Reading an antibody interface on a (2Fe-2S) ferredoxin domain

An arginine sits in a target loop just ahead of two acidic residues, placing opposite charges close together beside a patch of aromatic and aliphatic side chains. The target is a (2Fe-2S) ferredoxin domain-containing protein from Myxococcota, and the binder is an antibody Fv. Every structure and every shift in binding described here comes from computation, not experiment.

Target sequence: MAAMTERKRFQILVCDGPSCGITHESETLVEHIEGRLDKEAALQGRAECAALTCFGRCDEGPNLMIRELAPGEDGSTEPDFDLLYGVRGLYLGVDQAKVDRVLDSHVAKDEAVEAWVESYE

Starting design: VH: QVQLQQSGPELVKPGVSVKISCKASGYDFTRHSIYWVKQRPGQGLEWIGWIRPNTGSTKYNEKFKGKATLTADTSSSTASMQLSSLTSEDSAVYFCARRGFHALDYWGQGTSVTVSS VL: DIVLTQSPASLAVSLGQRATISCRASESLSYKTNSFVNWYQQKPGQPPKLLIYRASKLESGIPARFSGSGSRTDFTLTINPVEADDVATYYCQQNYMGPRTFGSGTKLEIK

Here is the predicted structure of the unmutated complex.
């Protein structure tokens, strides 16, 4: 049983389209996220950040998506956009404090931040 | 089943304010931004702004700052837009629309505002 | 602000024929393999109705005779075959950069 306690792995997608590049907020958020992933035991091995996905939501940004990676899936590359539609992991208008809460809950504990996460059917 | 029901037509004089309501049903109101769009007779569509009901955050098209004020009441699932200091340029049909993942996927029926002197 | 210029402004097409509506953007609306252009149909007295998102994806419940194509600055809505129910004004819309903007509109009529 202990060997079968595989923790979920996540991809963290940060919108970096031209609108987000204008603001510089996405680059700052990516740097912050990567710093925490590299340094904190609760987050190590739990997620990979890919900072190159545009969601078409930049007017509501900065935006962040947490999605579960399949076993062996490379989380450093942008996924097929159509995989994102049904994923319950989109967070809009994030700042550093919101990002931290999402990392602490959704990534570290596998618990979406229910009050903020977008839900699509 | 998703429905946005807007308040009725307004006929008002210049200089007053009007408040248009947009009541949502059939989905979790707190999970989608509400966009507001203006359409003048024979003209195209103009984005006014959006509100995120769960936080109260708003963003306005610069053209409408000072003209439009967006609010949302999560207990009644109602978004509202107040238009202030009305002039004839404000005569239009105003829509609320839900922001889905891809686009504005459900729209209210529209509220006609007529400003006459 | 990104300007979307539609052509033609109006179009008359016989039932059963193809209608083609163009939308040209003042700046590219594409990022990698995705283009952030939507198409809406608006019948008189009604709100707009979403037809196409991300340039070419058909919204649920929309007939397959509607299709979208294009990339970068040039986008097309195609209706084939045109039916009587398609009499409306069609708008492109971008959700890529800056204030959300709409095209000038193309009115479709039946000959």
């Amino acid at each position: 049983m202990a060997a079968m306690t595989e923790r979920k792995r996540f991809q963290i997608l940060v919108c970096d389209g031209p609108s987000c590049g204008i603001t510089h907020e996405s680059e700052t958020l990516v740097e912050h996220i990567e710093g925490r992933l590299d340094k904190e035991a609760a987050l190590q091995g739990r997620a990979e950040c890919a900072a190159l996905t545009c969601f078409g939501r930049c007017d509501e940004g900065p935006n962040l998506m947490i999605r579960e990676l399949a076993p062996g899936e490379d989380g450093s590359t942008e996924p097929d956009f159509d995989l994102l539609y049904g994923v319950r992991g989109l967070y809009l208008g994030v700042d550093q404090a919101k990002v931290d809460r999402v990392l602490d809950s959704h990534v570290a504990k596998d618990e979406a931040v229910e009050a903020w996460v977008e839900s699509y059917e | 089943q998703v429905q946005l029901q807007q308040s009725g037509p307004e006929l008002v004089k210049p200089g007053v304010s009007v408040k248009i309501s947009c009541k949502a049903s059939g989905y979790d109101f707190t999970r989608h931004s509400i966009y507001w769009v203006k359409q003048r007779p024979g003209q195209g569509l103009e984005w006014i702004g959006w509100i995120r009901p769960n936080t109260g955050s708003t963003k306005y098209n610069e053209k409408f700052k000072g003209k439009a004020t967006l609010t949302a009441d999560t207990s009644s699932s109602t978004a509202s837009m107040q238009l202030s200091s009305l002039t004839s340029e404000d005569s239009a049909v105003y829509f609320c629309a839900r922001r889905g993942f891809h686009a504005l996927d459900y729209w209210g029926q529209g509220t006609s505002v007529t400003v006459s002197s | 602000d990104i300007v979307l210029t539609q052509s033609p402004a109006s179009l008359a097409v016989s039932l059963g024929q193809r209608a083609t509506i163009s939308c040209r953007a003042s700046e590219s609306l594409s990022y990698k393999t995705n283009s952030f252009v939507n198409w809406y149909q608006q019948k008189p007295g009604q709100p707009p109705k979403l037809l196409i998102y991300r340039a070419s994806k058909l919204e649920s419940g929309i007939p397959a005779r509607f299709s979208g194509s294009g990339s970068r600055t040039d986008f097309t809505l195609t209706i084939n075959p045109v039916e009587a129910d398609d009499v409306a004004t069609y708008y492109c819309q971008q959700n890529y950069m800056g204030p959300r903007t709409f095209g000038s509109g193309t009115k479709l009529e039946i000959k």

Numbering runs sequentially along each chain. Binder residues are marked heavy or light, and all others belong to the target. Each mutant is compared with the parent, the best design so far. Changes come in groups, so explanations are inferences.

True or false: heavy R31H + heavy R52N + heavy R99L + light Y96F is predicted to weaken binding.

Result: True, and greatly. In the parent, heavy R31 hydrogen-bonds to the backbone of E114 and V117, heavy R52 pairs with E60, heavy R99 lies against R57, and light Y96 covers P18 and C54. The mutant has no reliable pose, though losing the salt bridge to E60 is a plausible cost.

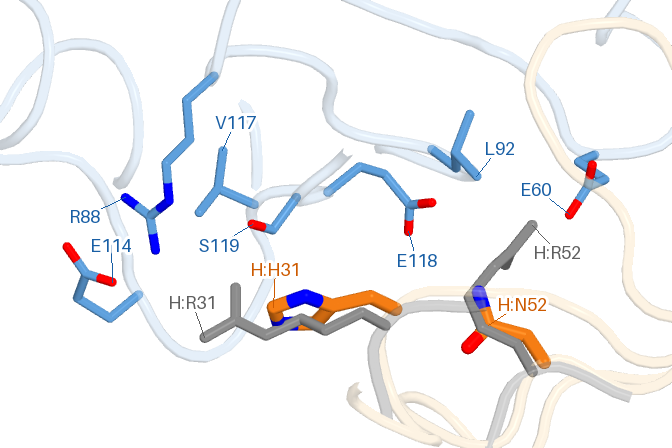
Heavy R31H + heavy R52N, overlaid on the parent's pose near E60, E114 and V117, with old side chains gray, new ones orange and target residues blue. Throughout, dashed lines are the polar contacts of just the one model drawn; some don't hold up in repeat predictions, and the text doesn't count them.

Is heavy H32F + heavy G100V + light Y31F + light N95H a stronger predicted binder than the parent?

Result: No, weaker. The pose shifts, and heavy F32 meets E121 instead of Y120. Heavy V100 loses glycine's backbone hydrogen bond to R57. Light F31, lacking a hydroxyl, leaves D16 for T53, while light H95 keeps the bond to the G56 backbone. The lost polar anchors may explain the drop.

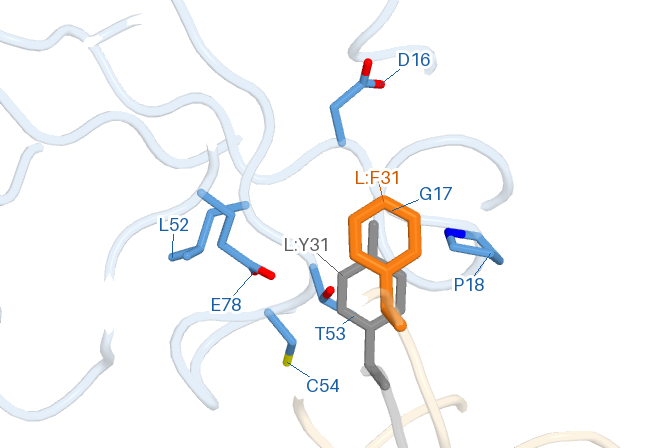
Light Y31F near D16, G17 and T53.

Suppose you might order heavy S33D + light R54Y. Is it expected to bind better or worse than the parent?

Result: Far worse. Heavy S33 hydrogen-bonds to E60 in the parent, so an aspartate would probably set two negative charges together. Light R54 touches F81 and pairs with D82. Where its replacement sits is unknown, since the modelled complex is uncertain.

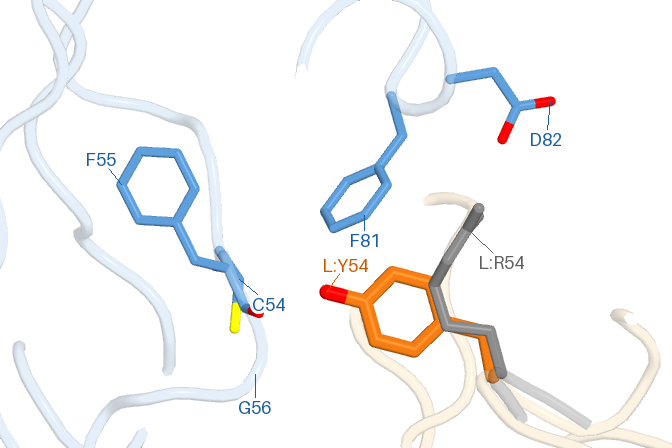
Light R54Y, overlaid on the parent's pose near F81 and D82.

Does heavy F101L + light R54F + light N95F + light Y96D leave predicted binding unchanged?

Result: No, it goes down. The parent's heavy F101, in CDR-H3, nestles among M65, F81, L84, Y85, L90 and Y120, a pocket leucine may fill less well. The light changes alter side chains that meet D82, G56 and P18. Without a dependable pose, their effects remain unclear.

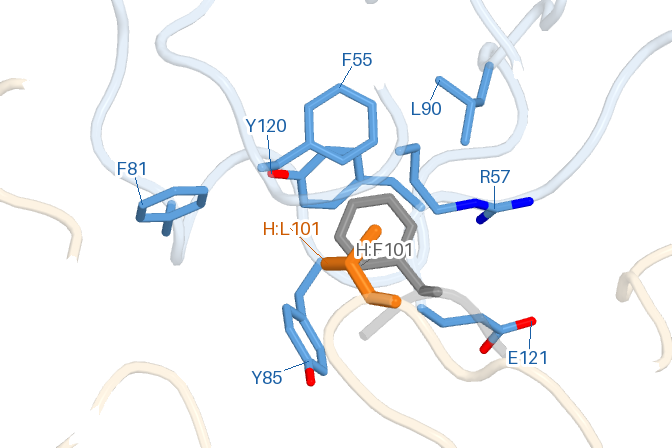
Heavy F101L with F81, Y85, L90 and Y120.

True or false: heavy H32Y + heavy N54R + heavy G100E + light R100S makes a weaker predicted binder.

Result: True, much weaker. In the parent these positions reach Y120, the A115 backbone, R57 and D59, respectively. Serine cannot replace the light R100 salt bridge to D59, and glutamate may constrain the loop at heavy G100. No pose is firm enough to check either idea.

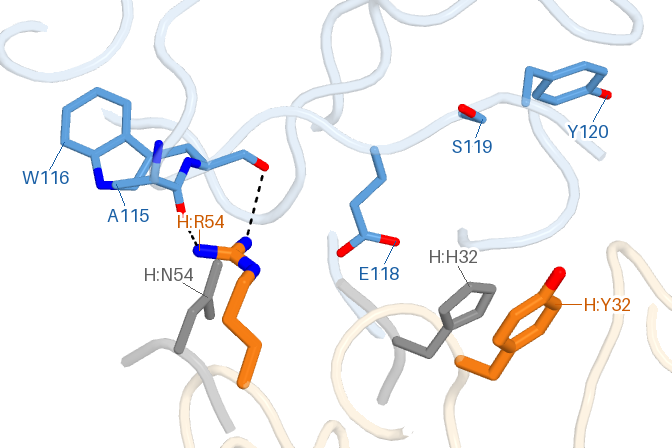
Heavy N54R + heavy H32Y near A115 and Y120.

Is heavy R99S + light Y96L computed to bind more strongly than the parent?

Result: Yes, more strongly. Heavy R99 in CDR-H3 holds its positive charge close to R57, whereas serine hydrogen-bonds to that residue, probably replacing repulsion with attraction. Light L96 keeps the contact with P18 but loses C54, and light R100 gains a salt bridge to E60. This mutant becomes the parent.

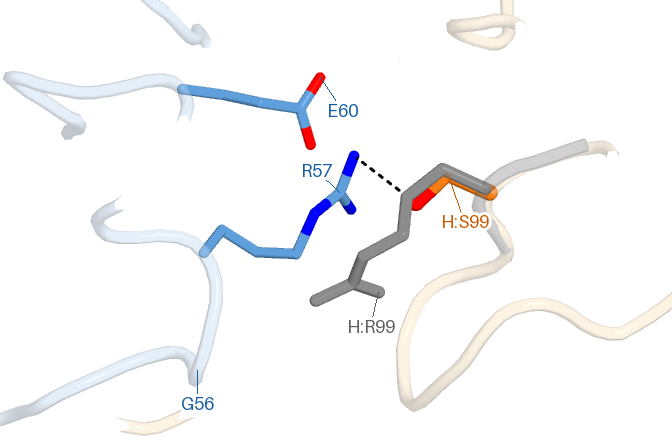
Heavy R99S beside G56, R57 and E60.

You are considering an order of heavy H102V + light Y53E. Is its predicted binding better or worse?

Result: Better. Heavy H102 rests on Y85, while valine turns to F81, a suitably nonpolar partner. Light position 53, in the framework, previously has no steady contact, but as glutamate it hydrogen-bonds to Y85 and lies against it. Heavy F101 adds contact with F55 and a backbone bond to R57. These gains seem to outweigh a lost salt bridge between light K57 and D82. Both changes carry forward.

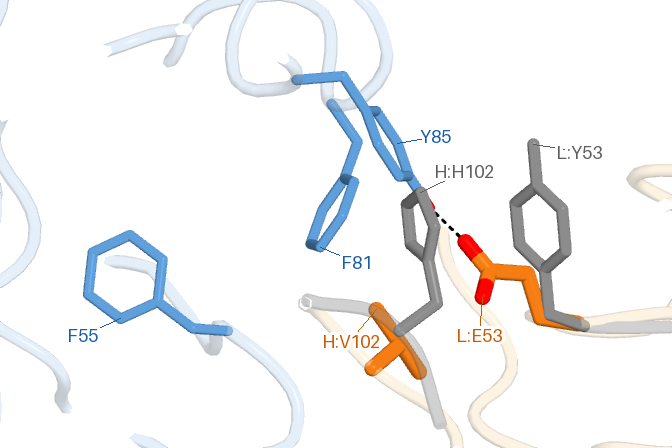
Heavy H102V + light Y53E with F55, F81 and Y85.

Does predicted binding stay the same with heavy F101I + light R100Y?

Result: No, it falls. Heavy I101 retains L84, Y85, Y120 and the backbone bond to R57, but no longer reaches F55, M65, F81 or L90. Light Y100 trades the D59 salt bridge for hydrogen bonds to the backbone of G56 and D59. An emptier pocket and the missing charge could both contribute.

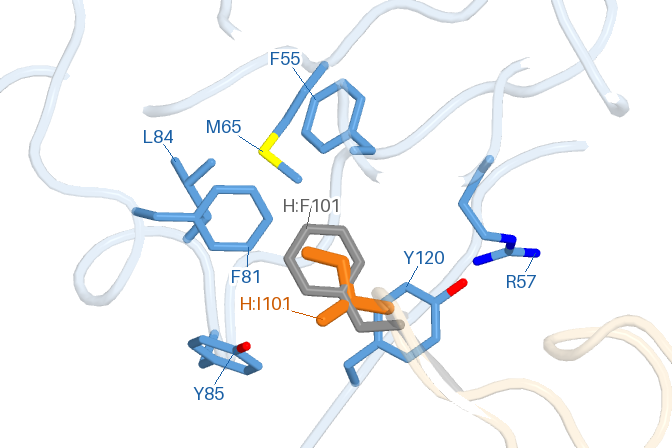
Heavy F101I among F55, M65, F81, L84, Y85 and Y120.

True or false: heavy S57A + heavy A103G + light F36N + light R54L lowers predicted binding.

Result: False, it rises. Light F36 in CDR-L1 lies against C54, F55, G56 and F81. Asparagine gives up F81 but hydrogen-bonds to the backbone of C54 and G56, which suits a loop with accessible peptide groups. Light L54 drops arginine's links to D82 and Y85 and settles against F55 and F81. Neither heavy position makes steady contact before or after, so contacts cannot explain their part. All four changes enter the parent.

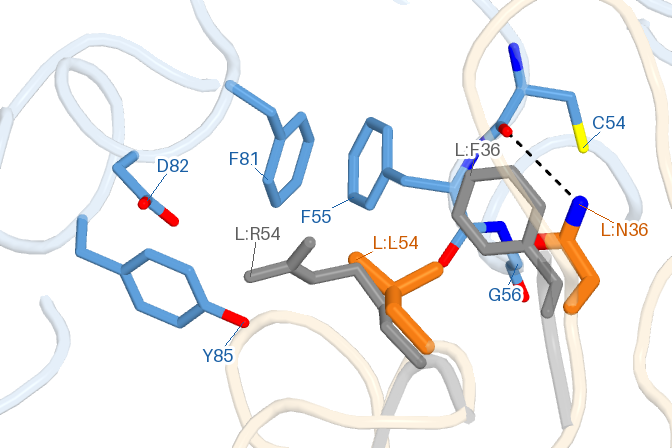
Light F36N + light R54L with C54, F55, G56, F81 and D82.

Is heavy R31F + heavy Y35D + light Y31F + light G98K a stronger predicted binder than the parent?

Result: No, far weaker. Heavy F31 exchanges a salt bridge with E114 for contact with S119. Heavy D35 loses tyrosine's hold on E60. Light F31 keeps its packing but loses the hydrogen bond to D16, and light K98 only grazes D59. Three acidic residues thus lose partners, a likely source of the decline.

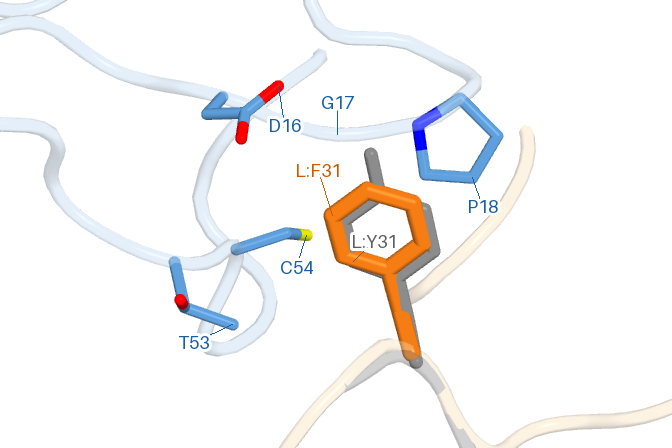
Light Y31F against D16, G17, P18 and T53.

Before ordering heavy S99P + heavy V102R + light Y31V + light R100Y, should you expect better or worse binding?

Result: Much worse, by prediction. Heavy P99 touches R57 but loses serine's hydrogen bond. Heavy R102 keeps F55 and swaps F81 for Y85, bringing charge to an aromatic patch. Light V31 retains only T53, losing D16, G17 and P18, and light Y100 again forfeits the D59 salt bridge. The damage may be spread across the interface.

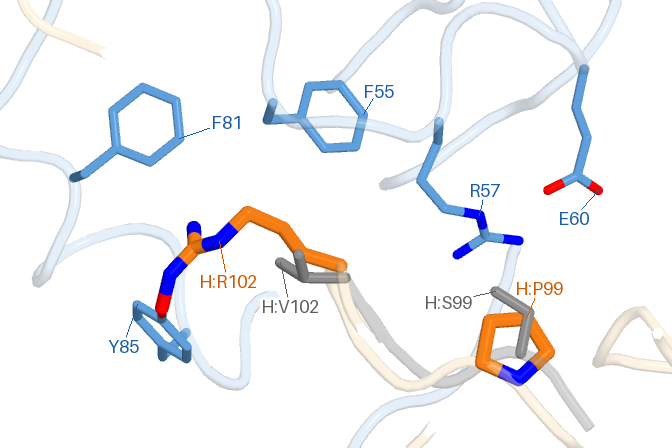
Heavy V102R + heavy S99P with F55, R57, F81 and Y85.

Does heavy S33V + light L54W + light K57R + light R100H leave computed binding unchanged?

Result: No, it drops sharply. Heavy V33 touches E60 without serine's hydrogen bond, and heavy Y35 lets go of E60 too. Light H100 scarcely reaches D59. Light W54 adds contacts with C54 and Y85, while light R57 keeps the parent's salt bridge to D82. The added contacts apparently cannot offset the losses at the acidic pair.

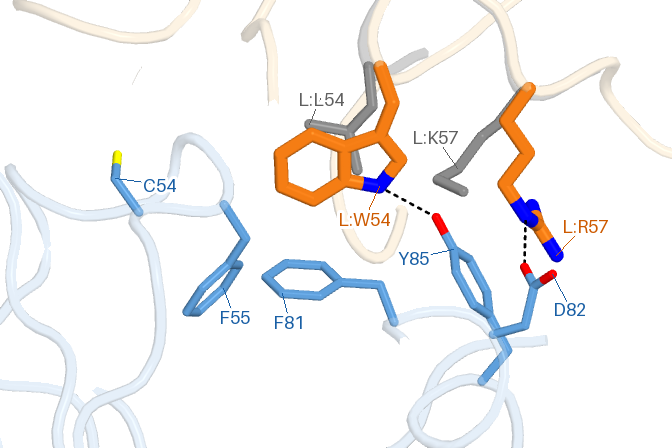
Light L54W + light K57R with C54, F55, F81, D82 and Y85.

True or false: light K32L + light L54D is predicted to make a weaker binder.

Result: True, by a wide margin. Light L32 abandons lysine's salt bridge with D16 and rests on T53. Light D54 loses leucine's packing against F55 and F81, and neighboring heavy V102 and light N36 also lose F55. A short, charged side chain probably suits this nonpolar surface poorly.

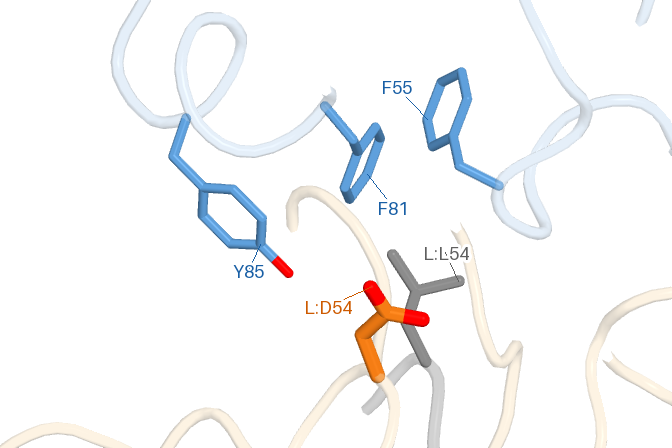
Light L54D near F55, F81 and Y85.

Is heavy G100L + heavy F101W + heavy V102G + light L96Y modelled as a stronger binder than the parent?

Result: No, much weaker. Heavy L100 keeps the backbone bond to R57, but heavy W101 loses Y85 and L90, and heavy G102 has no side chain to cover F55 and F81. Light Y96 keeps P18 but loses C54. Light E53 also parts from Y85, suggesting a poorer fit across the aromatic patch.

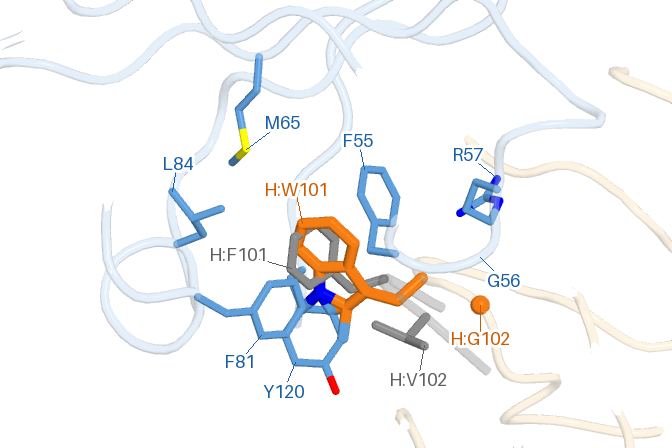
Heavy F101W + heavy V102G with F55, M65, F81, L84 and Y120.

The best design overall carries heavy S57A + heavy R99S + heavy H102V + heavy A103G + light F36N + light Y53E + light R54L + light Y96L. It has a confidently modelled interface and is predicted to bind far better than the start.

Final design: VH: QVQLQQSGPELVKPGVSVKISCKASGYDFTRHSIYWVKQRPGQGLEWIGWIRPNTGATKYNEKFKGKATLTADTSSSTASMQLSSLTSEDSAVYFCARSGFVGLDYWGQGTSVTVSS VL: DIVLTQSPASLAVSLGQRATISCRASESLSYKTNSNVNWYQQKPGQPPKLLIELASKLESGIPARFSGSGSRTDFTLTINPVEADDVATYYCQQNLMGPRTFGSGTKLEIK

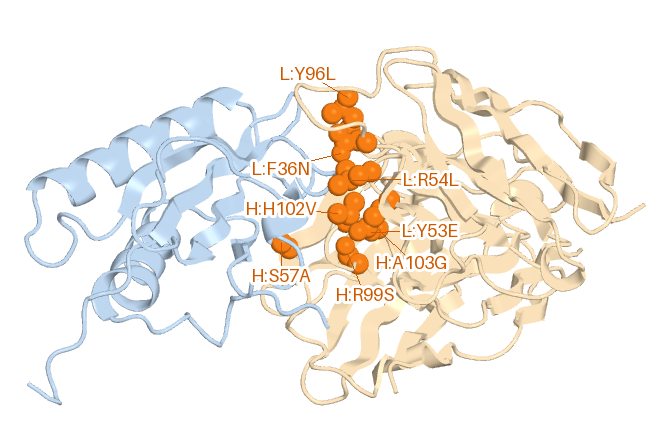
The final complex, with the target pale blue, the binder pale orange and side chains that differ from the start as orange spheres.

What does this target want? The predictions favor phenylalanine at heavy 101 in the pocket lined by F55, M65, F81, L84, Y85, L90 and Y120, supported by modest aliphatic side chains at heavy 102 and light 54. Glutamate at light 53 supplies a partner for Y85. Along the C54 to R57 loop, they favor compact hydrogen-bonding residues, serine at heavy 99 and asparagine at light 36, with glycine at heavy 100. Light L96 covers P18.

The acidic residues are best met by hydrogen-bond donors and positive charges: heavy S33, heavy Y35 and heavy R52 for E60, light R100 for D59, light Y31 and light K32 for D16, and heavy R31 for E114. The predictions discourage removing those partners, placing like charges beside R57 or E60, resizing heavy F101, or putting an aromatic or acidic side chain at light 54. Since no change is tested alone, each preference remains an inference from mutants with several changes.